# Editing a minibinder against an Aspergillus CENP-V/GFA domain-containing protein

A glutamate sits in a loop of the target, a CENP-V/GFA domain-containing protein from Aspergillus, right beside a strand isoleucine. The site also includes other nonpolar strand residues and a lysine on a helix. A 91-residue minibinder meets this surface with its second and third helices.

Target sequence: MPLSGHCLCKAVTYTVDVDAPLIVGYDHCDDCQRQSGSTYSLVAVVPKDKLTVKGPIKKWSGTGSSGHAVHRLFCSDCGSPIAHDPDAAPEIIALKAGTFDTEIKKNLKPDTEIWTVSKLPFCQEHLEKPFKNMPE

Starting binder: NAEAIFRKLRRQFKAKGNAEGLFFLLVLRGLYKQAKSLSKNNRKEKRKYVKIMRKYAKHFMKEQKHSSKFTKESDKLVKKLLDLIEEEILQ

Predicted complex (target, then binder):
Amino acid sequence: MPLSGHCLCKAVTYTVDVDAPLIVGYDHCDDCQRQSGSTYSLVAVVPKDKLTVKGPIKKWSGTGSSGHAVHRLFCSDCGSPIAHDPDAAPEIIALKAGTFDTEIKKNLKPDTEIWTVSKLPFCQEHLEKPFKNMPE
Amino acid sequence: NAEAIFRKLRRQFKAKGNAEGLFFLLVLRGLYKQAKSLSKNNRKEKRKYVKIMRKYAKHFMKEQKHSSKFTKESDKLVKKLLDLIEEEILQ
């Protein structure tokens, strides 16, 4: 079944023609904290060519740690962050998983945690301690 | 087989503290699993996944070229992994 989601105001909608993301992870990157306005973000990495976006999407481009551009997509009407799109890995895109339809995001199973060098110290107490499905 | 090479690369990247390499393997494994889940008759879509995996790996290896955390053995293993994955998916 395809994945789907929308921004806060619902003017931006998207679908992903896959049954599940490639990975679902807690992203503690400083830039992602700033983009989301949260202490971390949950991201779902998908093949970019499977993503279809409709509505008033806008992007802002910065330079990532690799020296390549990272495009940060958001709804131009309500400001909801939708994705980040790194030129260093143009085959994939990281969706902000909180924008998935509620039934989809409720059933996500985060299986990784990235950029822990930037993780805020108080977040450690809120992570799932046993990883049932460690990456292998 | 492909799983053995995934494990060997994961151990090498973990030992070197290569976080970018560990992330690369997670994404690549995800692509591999999605391609394998396609029906045998859907070779056009399987070839698209193989193309994505090879391009993604090419970009990864380019970024790792000058990293002390990415060895000559890791480079050879990534290339071997891609060849094996392609064979498994397209058979």

At the start, binder helix 2 lays F23, L26, V27 and L31 across target L22, I23, I92, T112 and I114. On binder helix 3, E45 forms a salt bridge with target K50, while H59 and E63 hydrogen-bond to target E91 and H68, respectively.

All structures and binding outcomes here come from computation, not measurement. Each step edits the parent, the best design so far.

## 1. L26M + K48Y

Judged against the parent, L26M + K48Y confers improved predicted binding. On helix 2, methionine keeps the leucine's contact with target T112 and also reaches I23. On helix 3, K48 has no steady partner, whereas tyrosine lies against target D49 and K50. Binder Q34 and Y49 lose some packing, which the new contacts presumably outweigh. Neither edit can be credited alone, and both carry forward.

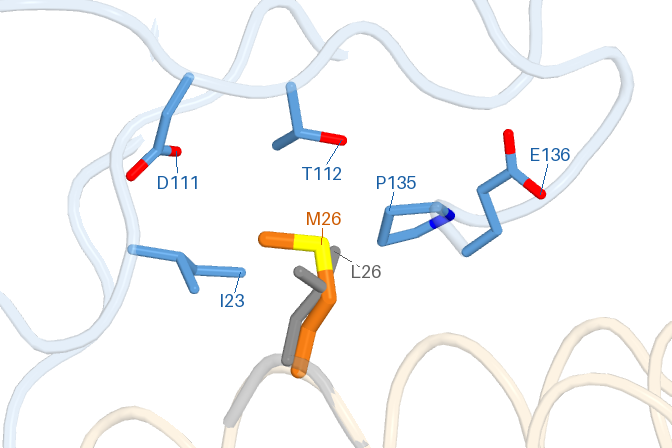
L26M near target I23, T112 and P135, with the old side chain gray, the new one orange and target residues blue. The close-ups each come from a single predicted structure, whose polar contacts are dashed; a bond that most other predictions lack is treated as absent in the text.

## 2. V27L + Y49W

With V27L + Y49W, predicted binding goes down sharply. Binder V27 touches target I92, and leucine adds L22, I23 and V45. Binder Y49 only grazes the target, while tryptophan presses against its V18, L22 and P47. However, binder Y56 loses target I92, so the extra bulk may disturb how the helices sit. The parent stays.

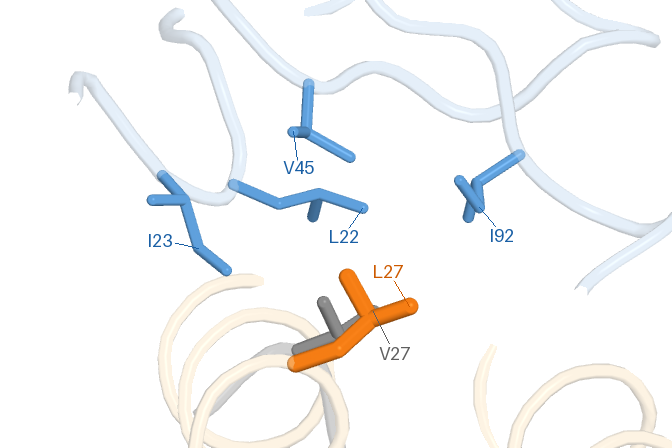
V27L among target L22, I23, V45 and I92.

## 3. Q34F + E63V

Given Q34F + E63V, the model expects greatly diminished binding. Phenylalanine trades Q34's hydrogen bond to the target A20 backbone for contact with target L22. Valine gives up E63's hydrogen bond to target H68 and hardly reaches that residue. The salt bridge to target K50 also disappears. Nonpolar contact seems a poor substitute for these polar links, and neither edit is kept.

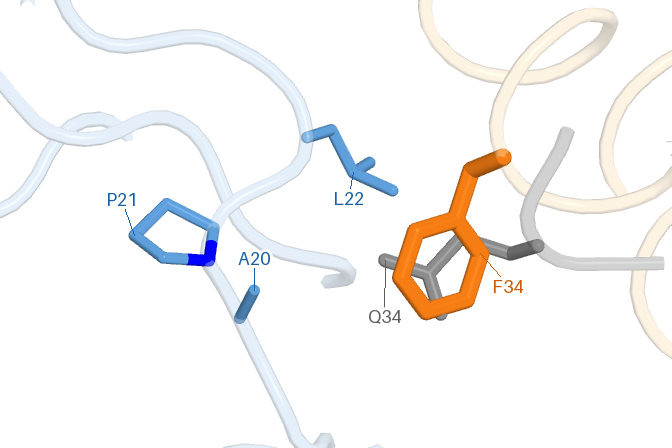
Q34F beside target A20, P21 and L22.

## 4. L22V + L31I

In the L22V + L31I variant, the modelled bond with the target is about as strong as in the parent. Binder position 22 has no steady contact before or after. At position 31, isoleucine meets target L22 as leucine does, suggesting that either aliphatic shape serves. The parent is retained.

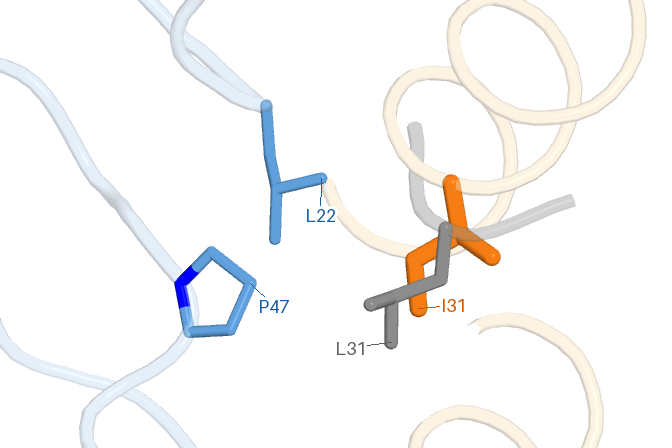
L31I with target L22 and P47.

## 5. F23Y + L31E

Against the target, the F23Y + L31E variant is predicted to perform far worse than the parent. In the parent, F23 rests on target I23 and I114, and L31 on target L22. The variant cannot be placed reliably, so its contacts are unknown. Burying a hydroxyl or a charge against these nonpolar residues is plausibly costly. Both edits are dropped.

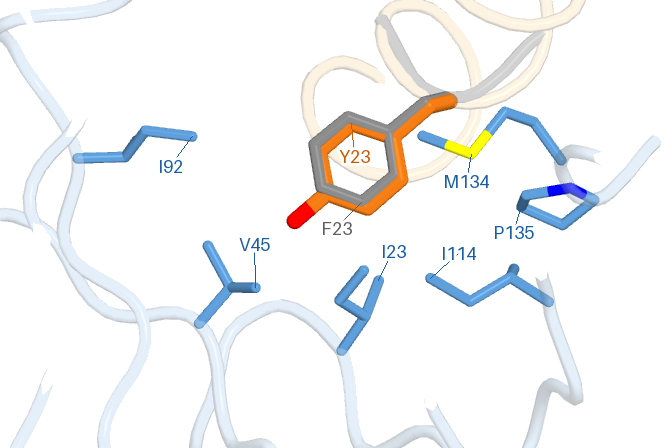
F23Y, laid onto the parent's pose, near target I23, V45, I92 and I114.

## 6. Q34E + E45K

Relative to the parent, Q34E + E45K confers much diminished predicted binding. Glutamate at 34 lacks glutamine's amide donor, loses the bond to the target A20 backbone and sits near the like-charged target D19. Lysine at 45 forfeits the salt bridge to target K50 and finds no replacement. Either change could account for the decline, and the parent stands.

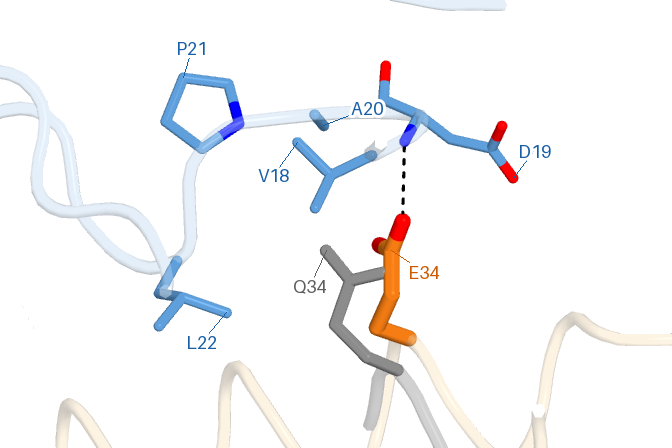
Q34E beside target D19, A20 and L22.

## 7. F23L + E63S

With F23L + E63S, computed binding stays roughly put. Leucine at 23 contacts target M134 and P135 instead of I23 and I114. Serine at 63 loses target H68 and A88. The H68 hydrogen bond therefore looks dispensable, unless the leucine's new contacts compensate. Neither edit carries forward.

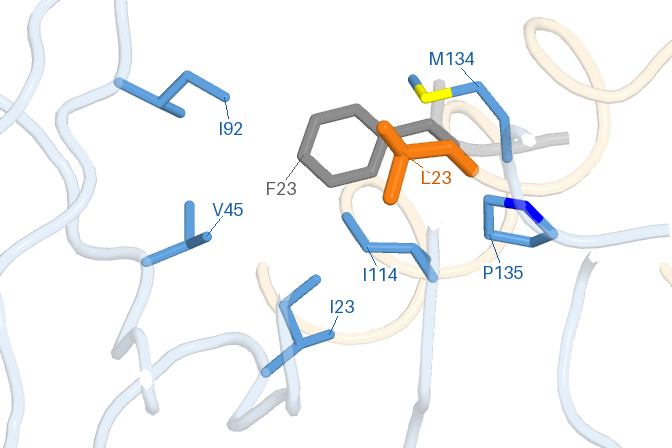
F23L with target I23, I114, M134 and P135.

## 8. A19K + V27T

Given A19K + V27T, the model expects essentially unaltered binding. Neither alanine nor lysine at 19, on helix 2, engages the target steadily. Threonine keeps valine's contact with target I92, probably because it shares that small, branched shape. The parent is unchanged.

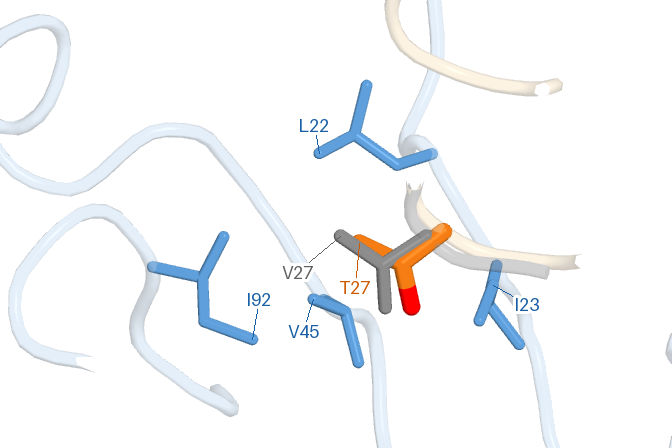
V27T among target L22, I23, V45 and I92.

## 9. Y48T + Y49W

In the Y48T + Y49W variant, the predicted association is far weaker than in the parent. Threonine loses the ring's contacts with target D49 and K50. Tryptophan firms up Y49's glancing contacts with target V18, P47 and K50. Losing the ring at 48 is a plausible cause, but Y49W also features in the large decline of step 2 and may contribute. Both are discarded.

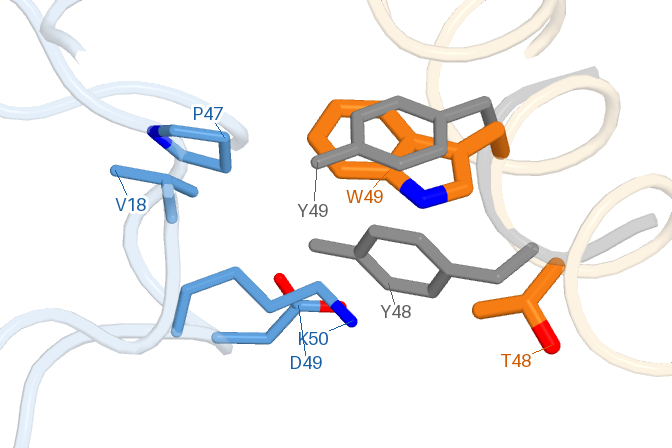
Y48T + Y49W near target V18, P47, D49 and K50.

## 10. A19H + G30S

The A19H + G30S variant is predicted to perform on par with the parent. Histidine reaches target M134, where alanine has no steady contact. G30 only brushes target L22, while serine sits against it and hydrogen-bonds to its backbone. These added helix 2 contacts bring no evident benefit, and the parent remains.

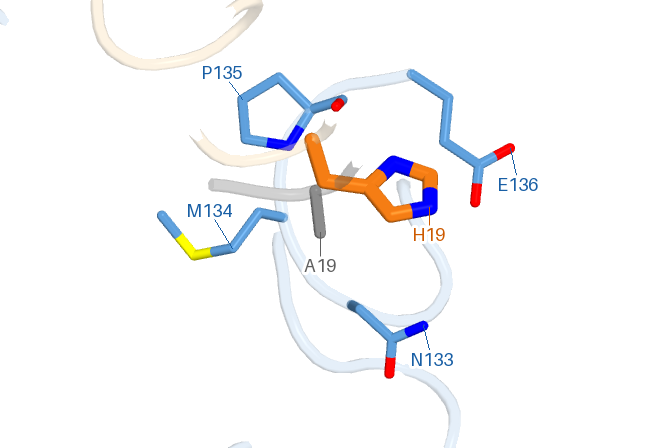
A19H near target N133, M134, P135 and E136.

## 11. M26I + Y56S

Compared with the parent, M26I + Y56S confers diminished modelled binding. Isoleucine keeps target I23 but exchanges T112 for M134 and P135. Serine gives up the tyrosine's coverage of target A89 and I92 and only skims E91. Binder H59 also loses its hydrogen bond to target E91. Removing the ring may loosen helix 3 from this loop, though M26I could share the cost. Neither edit is kept.

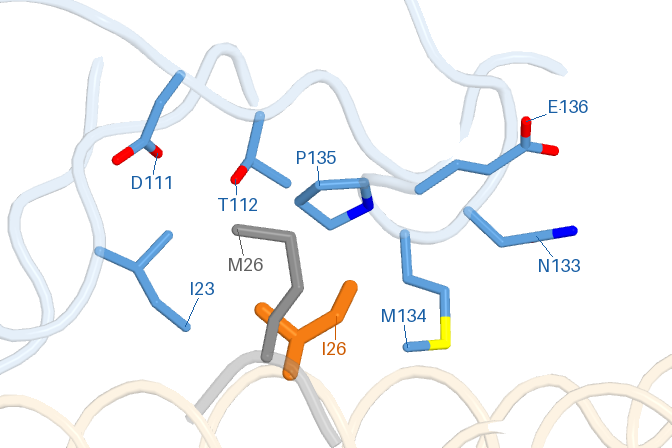
M26I with target I23, T112, M134 and P135.

## 12. A19Y + E45R

With A19Y + E45R, predicted binding holds about level. Tyrosine at 19, like alanine, finds no steady partner. Arginine at 45 puts a positive charge near target K50 in place of the salt bridge, but pairs with target D17 and hydrogen-bonds to its backbone. That new pairing, which lysine lacks in step 6, may offset the loss. The parent stays.

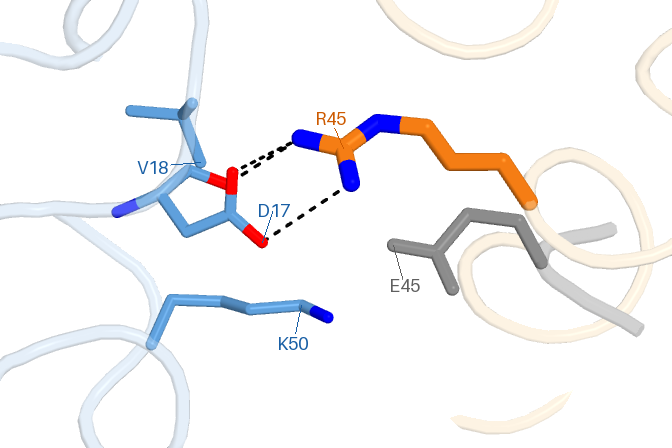
E45R with target D17, V18 and K50.

## 13. V27Y + Y56H

Given V27Y + Y56H, the model expects diminished binding. Tyrosine at 27 spreads beyond target I92 to I23, V45 and A89, while histidine at 56 leaves target A89 and I92 for E91. Binder F23 and M26 lose target I23 and T112, respectively, and H59 loses its bond to target E91. As in step 2, a larger residue at 27 may displace its neighbours. The edits are dropped.

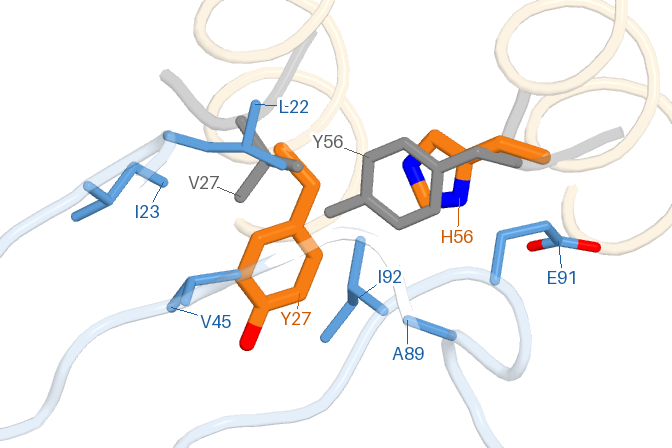
V27Y + Y56H among target I23, V45, A89, E91 and I92.

## 14. K55S + H59S

In the K55S + H59S variant, the predicted bond with the target is stronger than in the parent. Before the edits, K55 leans on target E91, and H59 hydrogen-bonds to it while touching target P90. Afterwards, both serines hydrogen-bond to E91, although the P90 contact and binder I52's contact with E91 are lost. Short hydroxyl side chains one helical turn apart seem well placed for this glutamate. Both edits carry forward, their separate shares unknown.

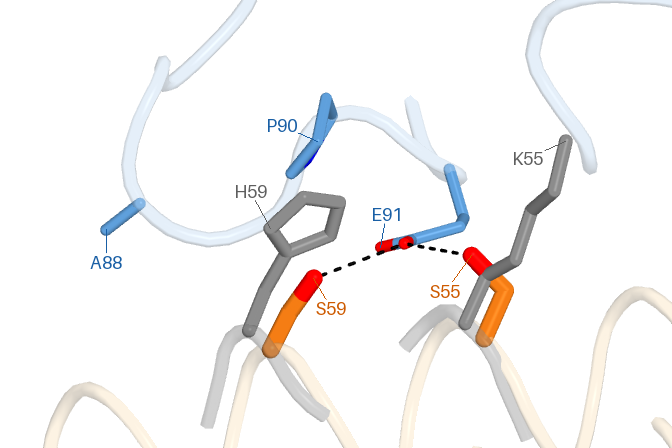
K55S + H59S beside target A88, P90 and E91.

## 15. F23W + E63Q

The F23W + E63Q variant is predicted to perform worse than the new parent. Tryptophan extends beyond target I23 to V45, I114, M134 and P135. Glutamine keeps target A88 but loses H68. Elsewhere, binder Y56 loses target I92, and Y48 loses the hydrogen bond it makes to target D49 in this parent. Since step 7 tolerates losing H68, crowding by tryptophan seems the likelier cause. The parent is retained.

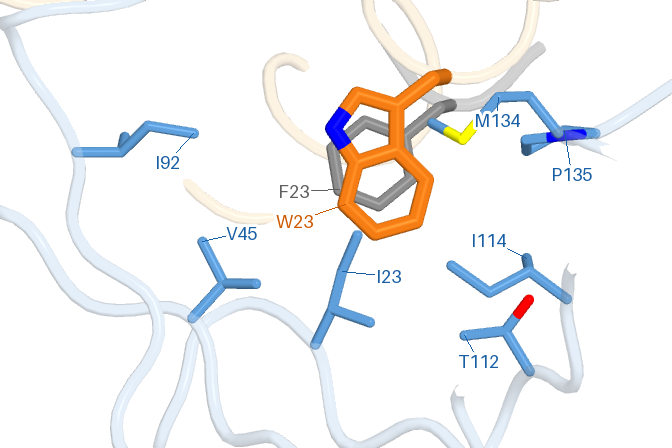
F23W among target I23, V45, I114, M134 and P135.

## 16. K14E + Y48F

Judged against the parent, K14E + Y48F confers greatly diminished predicted binding. Position 14, on helix 1, has no steady target contact in either form. Phenylalanine still lies against target D49 and K50 but loses tyrosine's hydrogen bond to D49. This points to the missing hydroxyl, although an effect of the charge reversal at 14 cannot be excluded. Neither edit is kept.

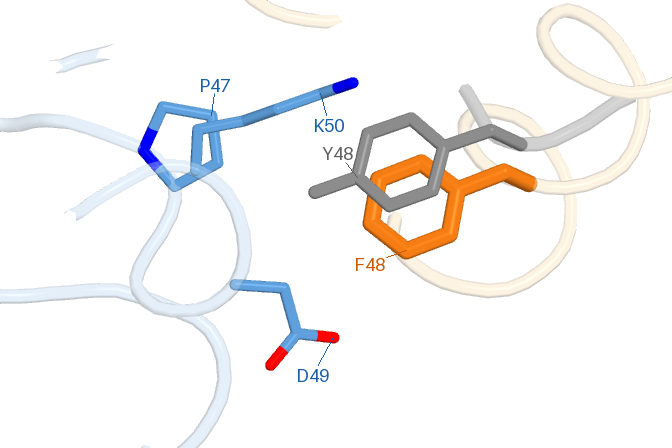
Y48F beside target P47, D49 and K50.

## The resulting design

The best design comes from step 14 and carries L26M + K48Y + K55S + H59S. Its predicted binding is far better than the starting binder's, and its interface is modelled with confidence.

Final binder: NAEAIFRKLRRQFKAKGNAEGLFFLMVLRGLYKQAKSLSKNNRKEKRYYVKIMRSYAKSFMKEQKHSSKFTKESDKLVKKLLDLIEEEILQ

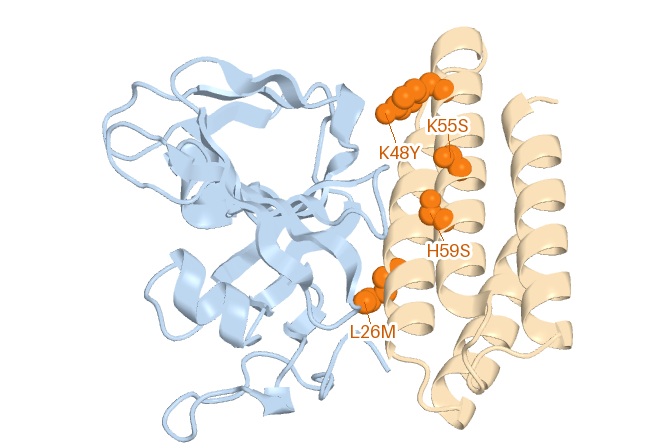
The final complex, with the target pale blue, the binder pale orange and side chains that differ from the start as orange spheres.

## What this target wants from a binder

Because the edits come in pairs, preferences at single positions are inferences. On binder helix 3, the predictions favor serines at 55 and 59 bonding to target E91, tyrosine at 48 against target D49 and K50, and tyrosine at 56 over target A89 and I92. Position 45 appears to need an oppositely charged partner, while E63's bond to target H68 looks less essential.

On helix 2, they favor moderately sized, mostly nonpolar side chains over the target's strands: phenylalanine or leucine at 23, methionine at 26, valine or threonine at 27, and leucine or isoleucine at 31. Glutamine at 34 supplies a hydrogen bond to the target backbone.

The predictions argue against tryptophan at binder positions 23 and 49, extra bulk at 27, acidic residues at 31 and 34, and replacing the tyrosines at 48 and 56. Touching more of this target does not by itself improve predicted binding, especially when neighbouring contacts are lost along the way.